Researcher: The target is a Streptomyces DUF6879 family protein: MIGTKEFGHRKTFEHSAWHLETRRGYASDREDPGYAEFLANGTAPCDLDSEWCVNIRRQTQDGKYVGRVRVVDSPPTEGQLFLLSYARCSAATGEDVRNLWREDAERLRMPAQDFWLFDSRLVAVLRFDDKDTFQDVEIITEPAEVLRYR

The starting design is a 93-residue minibinder: MRRSYEKLVRGYPVEIFDENDDEVEASVEDDDGRYYRAKAYDKDDGRFTIQLYRVDDKDGDKKDFLMAALFENASLDEVLDFILSFFRFLLRR

Predicted complex (target, then binder):
């Protein structure tokens, strides 16, 4: 079983990585120094030399797909505005970032949990507590179960 | 055909221009003489691209982009409400 310590699939996938962000906010974001800068200046800092941006840019320049769907509330939460401001950085890496209103996500019966789907065959479901703190990840590879997330 | 009207956000007059339910522009001046502006247009059957930025004066060409995003299955009214919500955040003093 692959736990958070072994969650390296974001660097080792062969063809595609896609994830769904469903939460109204994330505890780790609120503790990020960039969050305080966003609150003070209205823009989340964008560092294209960050480890995340370097990795994603490398993957997309190698012809791999990296995608993200973010569920957004109406009105958006403070944490969602931070993520949307930061998404300028993600878009510059070649990541395919799409935003969807929560009502539409519910109508489409999208999963209510954050997850990654790697190579259309491996799902990493991310679990958070009621304070939006990341807890653990569940790995799903059974083909019938994986189809629920495609 | 372009329409122009205003809405108040935190007491600031936001000037709004829209056209044919598929384009909207919004602009507001803050207390320091800076402008927050947004442009949004229907890219493809309800896929709205939103760009929101800050400029130092009314005629400034240099944009400091605060957000650029693509929203799926969106209407003009939803996009405008989002833009106004972001302006509300920015105008909090």
């Amino acid at each position: 079983m692959i736990g958070t310590k072994e969650f390296g699939h974001r660097k080792t996938f062969e063809h595609s990585a896609w994830h769904l962000e469903t939460r109204r906010g994330y505890a780790s974001d609120r503790e990020d120094p960039g969050y305080a800068e966003f609150l003070a200046n209205g823009t989340a800092p964008c560092d294209l030399d960050s480890e995340w941006c370097v990795n994603i840019r490398r993957q997309t320049q190698d012809g791999k797909y990296v995608g993200r769907v973010r569920v957004v509330d109406s009105p958006p939460t403070e944490g969602q505005l931070f993520l949307l401001s930061y998404a300028r950085c993600s878009a510059a890496t070649g990541e395919d970032v799409r935003n969807l209103w929560r009502e539409d996500a519910e109508r489409l019966r999208m999963p209510a949990q954050d997850f990654w789907l790697f190579d259309s065959r491996l799902v990493a479901v991310l679990r958070f507590d009621d304070k939006d703190t990341f807890q653990d990840v569940e790995i799903i590879t059974e083909p019938a179960e994986v189809l629920r997330y495609r | 055909m372009r329409r122009s009207y205003e809405k108040l956000v935190r007491g600031y007059p936001v000037e709004i221009f829209d056209e044919n339910d598929d384009e909207v522009e919004a602009s507001v001046e803050d207390d320091d003489g800076r402008y927050y502006r947004a442009k949004a247009y229907d890219k493809d059957d309800g896929r709205f691209t939103i760009q929101l930025y800050r400029v130092d004066d009314k005629d400034g060409d240099k944009k400091d982009f605060l957000m650029a995003a693509l929203f799926e299955n969106a209407s003009l009214d939803e996009v405008l409400d989002f833009i106004l919500s972001f302006f509300r955040f920015l105008l909090r003093r």

How does it sit?

Modeller: Its sixth strand pairs with the backbone of target N99, while its helix lies against target F38, P76, L81 and W101. Every structure and binding outcome here is computed rather than measured. Each candidate mutates the best binder so far, the reference.

Researcher: How's binding affected by R47->D, F71->H and F82->M?

Modeller: Negatively, in the prediction. Binder position 71 loses target V72 and L84, and position 82 loses target P76 and L81. The reduced hydrophobic contact probably outweighs removing a positive charge near target R98.

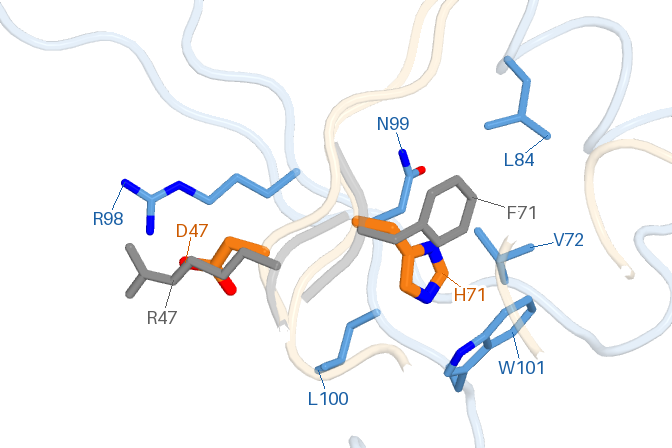
F71->H and R47->D with target V72, L84, R98 and W101, showing old side chains in gray, new in orange and target residues in blue. Here and below, any dashes link polar atoms that lie close in one sampled model; some don't hold up in repeat predictions, and the text doesn't count them.

Researcher: Predict the outcome of M67->Y, A69->Q and L70->E on complex formation.

Modeller: It is predicted to be strongly disfavoured, with no reliable placement of the binder. Larger side chains may crowd the strand near target L84 and N99.

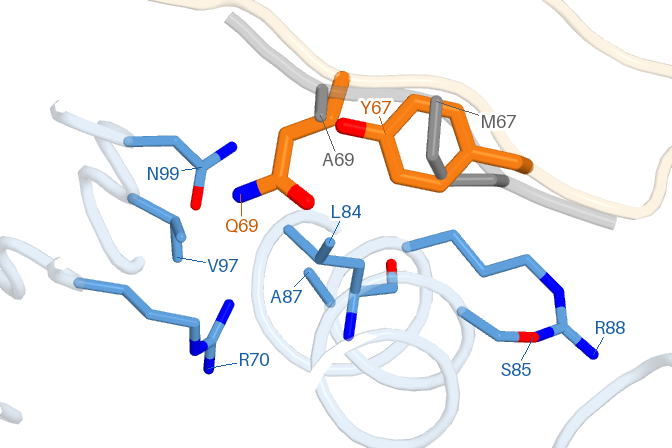
M67->Y and A69->Q near target L84, R88 and N99.

Researcher: Do R47->D, L66->Q and R92->F weaken the interaction?

Modeller: No, the modelled interaction is essentially unaffected, so the reference stays. Binder Q66 gives up packing against target T43 but keeps its backbone hydrogen bond to target S85. Removing the repulsion near target R98 brings no net gain here.

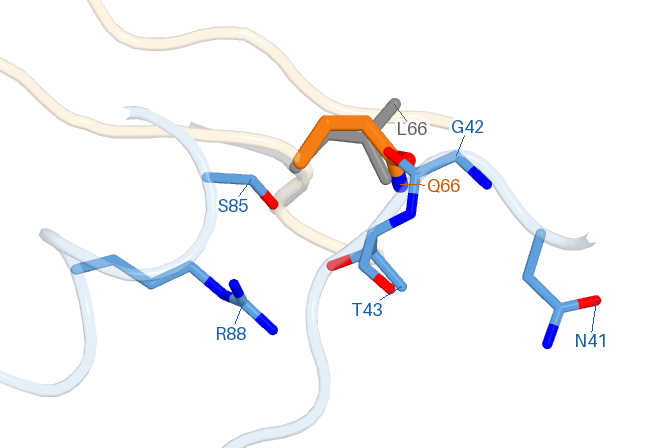
L66->Q beside target T43 and S85.

Researcher: How's binding affected by F86->L, F89->Y and L90->F?

Modeller: It is predicted to worsen. Binder positions 86 and 89 both leave target F38, and Y89 lies against target E78 and L81. The helix seems to cover this hydrophobic patch less well.

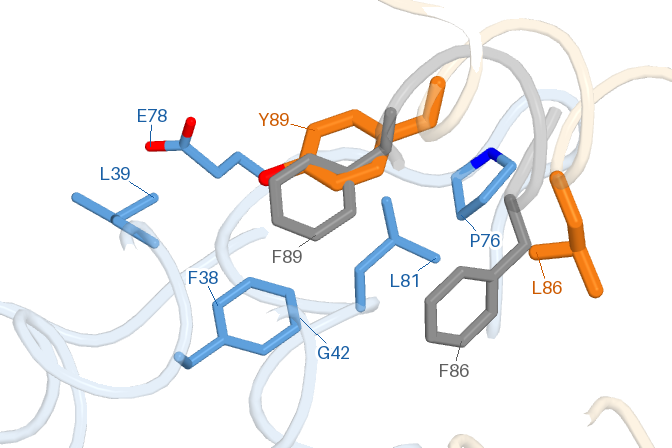
F89->Y and F86->L near target F38, E78 and L81.

Researcher: What do F71->E, L90->Q and R92->I do to complex formation?

Modeller: They are predicted to disfavour it greatly, and no dependable arrangement emerges. Burying a carboxylate where binder F71 meets target V72, L84 and W101 is a plausible cost.

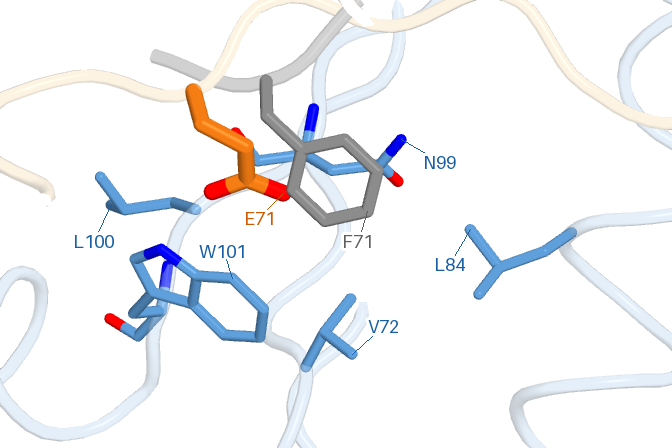
F71->E among target V72, L84 and W101.

Researcher: Do M67->F, A69->S and S85->D weaken the interaction?

Modeller: Yes, it is predicted to weaken. The contacts don't explain why: binder F67 still touches target L84, binder S69 hydrogen-bonds to target N99, and binder D85 rests against target P75 and P76.

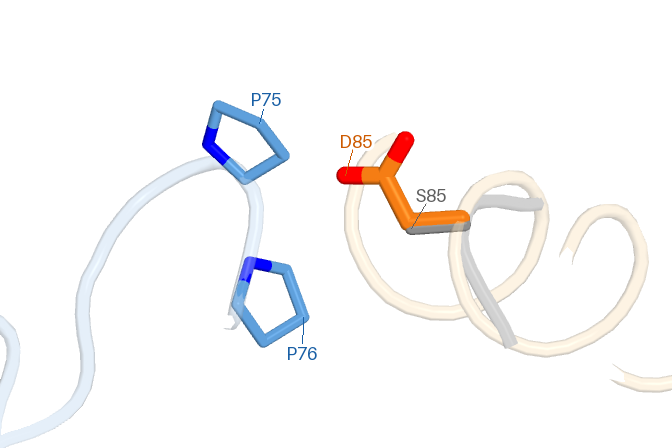
Binder S85->D beside target P75 and P76.

Researcher: How does binding respond to M67->A, A68->T and A74->S?

Modeller: Predicted binding improves, making this the reference. Binder T68 forms a backbone-to-backbone hydrogen bond with target L84 and touches target A87 and R88, perhaps because the smaller residue 67 lets the strand settle. Binder S74 gains a hydrogen bond to target W101 as binder E78 loses one.

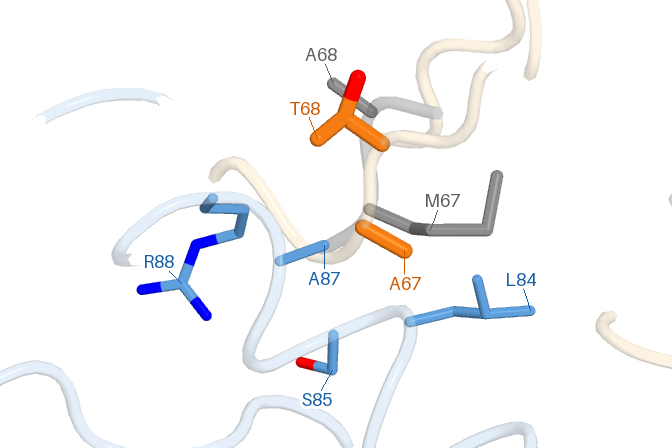
A68->T and M67->A near target L84, A87 and R88.

Researcher: Predict complex formation with L66->Q, L70->F and F89->L.

Modeller: It is expected to be heavily disfavoured. Binder L89 no longer reaches target L39, binder F65 releases target R88, and binder T68 loses its bond to target L84. Both helix and strand appear to loosen.

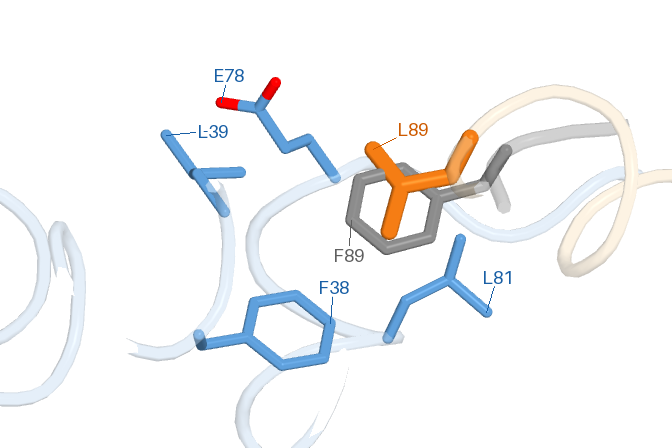
F89->L near target F38, L39 and L81.

Researcher: Do L66->Y, S74->T and R93->K weaken the interaction?

Modeller: Yes, greatly, in the prediction. Binder Y66 adds contact with target G42, but binder K93 lacks arginine's hydrogen bond to target A40. Bonds from binder R54 and T68 also vanish, suggesting a wider shift.

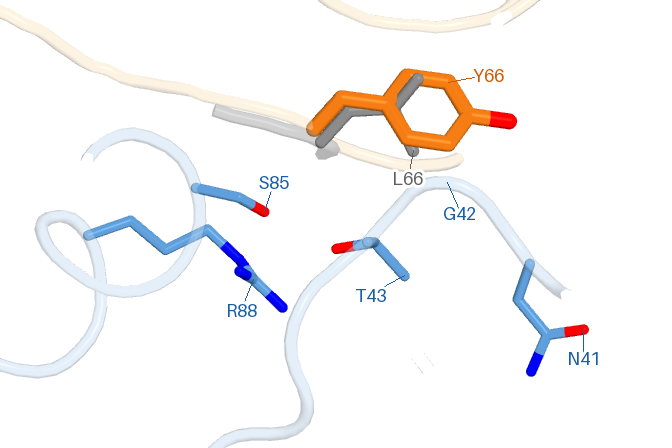
L66->Y beside target G42, T43 and S85.

Researcher: How's binding affected by A69->G, E72->L and F86->Y?

Modeller: Positively, as modelled, and this becomes the reference. Binder L72 trades a salt bridge with target R98 for contact with target L100 and a backbone hydrogen bond to target W101. Binder Y86 leaves target F38 but hydrogen-bonds to target G42 and S85, plausibly through its new hydroxyl. No single mutation can take the credit.

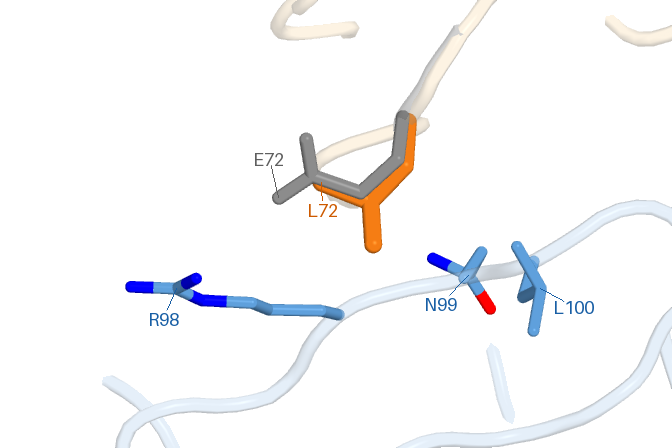
E72->L beside target R98, N99 and L100.

Researcher: What happens to complex formation with K7->V, F17->V and F65->L?

Modeller: It is predicted to be about the same, so these aren't kept. Binder positions 7 and 17 make no lasting target contact, and binder L65 preserves both packing and a backbone bond with target R88.

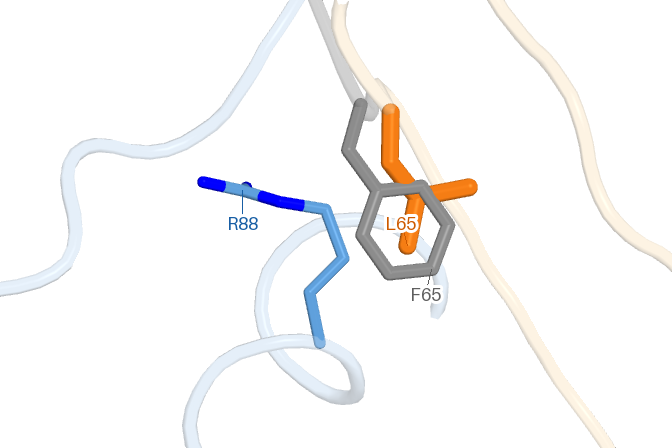
F65->L beside target R88.

Researcher: Do F71->R, N73->R and F89->L weaken the interaction?

Modeller: Yes, the predicted loss is large, and the binder's placement becomes uncertain. Arginine probably suits the surface around target L84 and W101 poorly, though binder N73's bond to target D104 and binder F89's packing are also at stake.

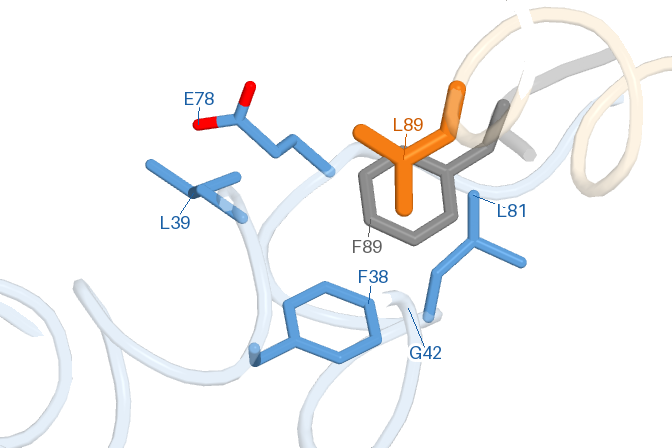
F89->L near target F38, L39, G42 and L81.

Researcher: How does binding fare with F65->M, F71->Y and R92->P?

Modeller: Far worse, by prediction. Binder M65 holds target R88, but binder positions 67, 68 and 71 all lose contacts with target L84. The added hydroxyl may push the strand away.

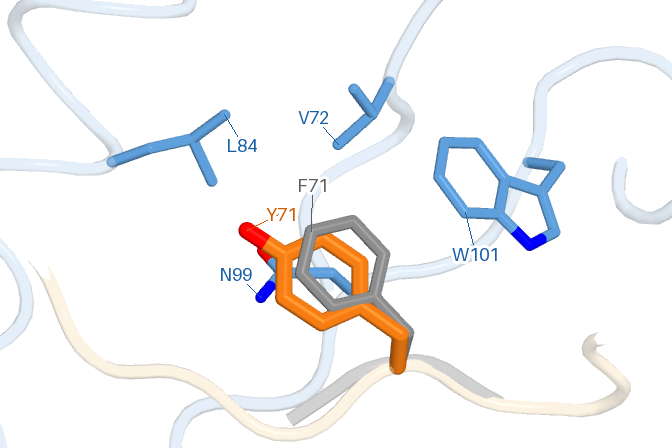
F71->Y among target V72, L84, N99 and W101.

Researcher: Predict the effect of T68->M, L70->I and R88->D on complex formation.

Modeller: Little change is expected, and the reference stands. Binder M68 and I70 retain their bonds to target L84 and N99, which use backbone atoms and so can survive a side-chain swap. Binder position 88 has no persistent target contact.

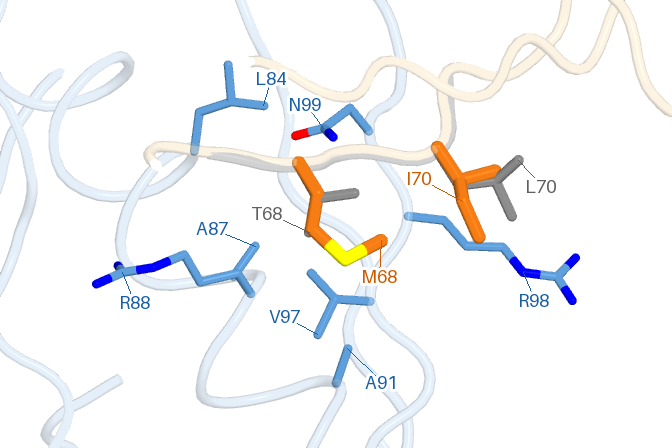
T68->M and L70->I near target L84, R88, A91 and N99.

Researcher: Do R54->S, Y86->W and L90->Y weaken the interaction?

Modeller: No, the computed interaction is much the same, leaving the reference unchanged. Binder S54 loses the bond to target N41. Binder W86 still covers target L81 and L84 without tyrosine's hydrogen bonds, while binder Y90 bonds to target G42, possibly compensating.

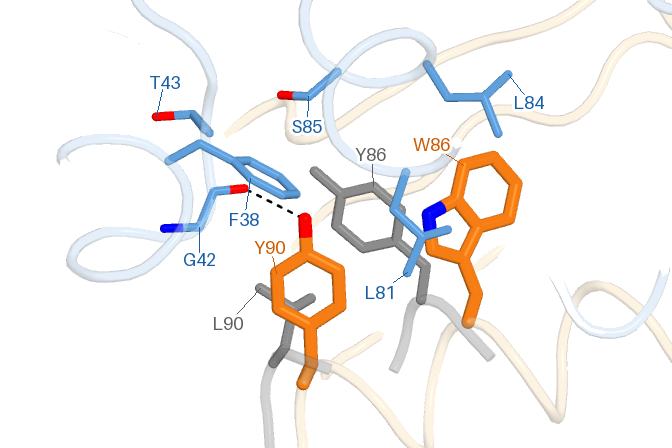
Y86->W and L90->Y near target G42, L81 and L84.

Researcher: How's binding affected by G69->N, F82->V and S85->D?

Modeller: Predicted binding falls. Binder F82 spans target V72, P76, L81, L84 and W101, whereas valine reaches only the last. That likely outweighs binder N69's new hydrogen bond to target L84.

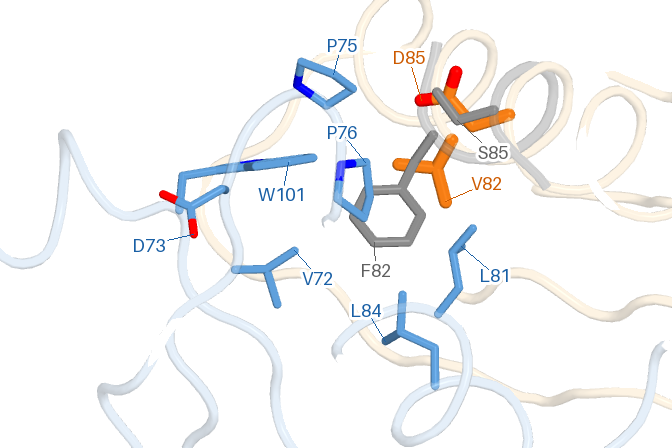
F82->V and S85->D near target P76, L81 and W101.

Researcher: What do L66->W, F71->A and Y86->F mean for complex formation?

Modeller: It is predicted to be strongly disfavoured, with no trustworthy docked structure. Alanine removes the ring that meets target L84 and W101, a likely cause, although binder position 66 also grows and position 86 loses its hydroxyl.

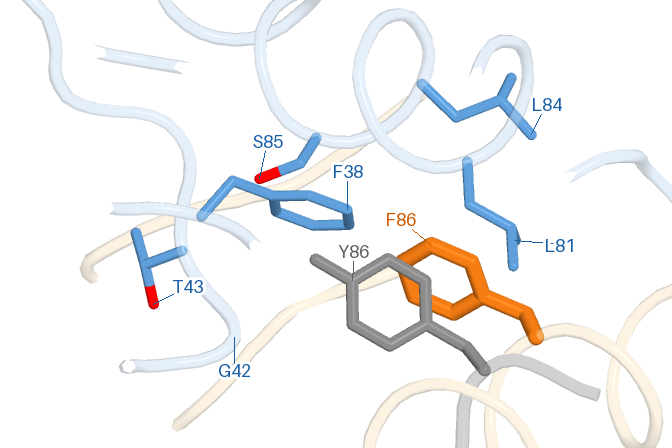
Y86->F near target G42, L81, L84 and S85.

Researcher: Which design comes out best overall?

Modeller: The one carrying M67->A, A68->T, A69->G, E72->L, A74->S and F86->Y, which has a confidently modelled interface and better predicted binding than the start: MRRSYEKLVRGYPVEIFDENDDEVEASVEDDDGRYYRAKAYDKDDGRFTIQLYRVDDKDGDKKDFLATGLFLNSSLDEVLDFILSYFRFLLRR

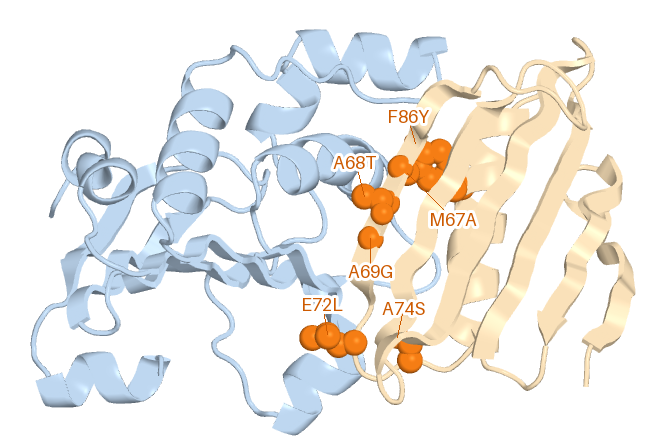
The final complex, with the target pale blue, the binder pale orange and side chains differing from the start as orange spheres.

Researcher: What does this target want from a binder?

Modeller: The predictions favour phenylalanine at binder positions 71, 82 and 89, covering the hydrophobic surface from target W101 through L84 and L81 to F38. They favour a strand whose backbone bonds to target L84 and N99, with small residues at binder positions 67 and 69 and some freedom at 65, 68 and 70. Binder L72, S74 and Y86 accompany the gains, and tryptophan is tolerated at 86 alongside binder Y90.

Because mutations come in groups, individual roles remain inferences. Still, the predictions argue against charge or added polarity at binder position 71, smaller side chains at 71, 82 or 89, aspartate at 85, and anything that pulls the strand off target L84.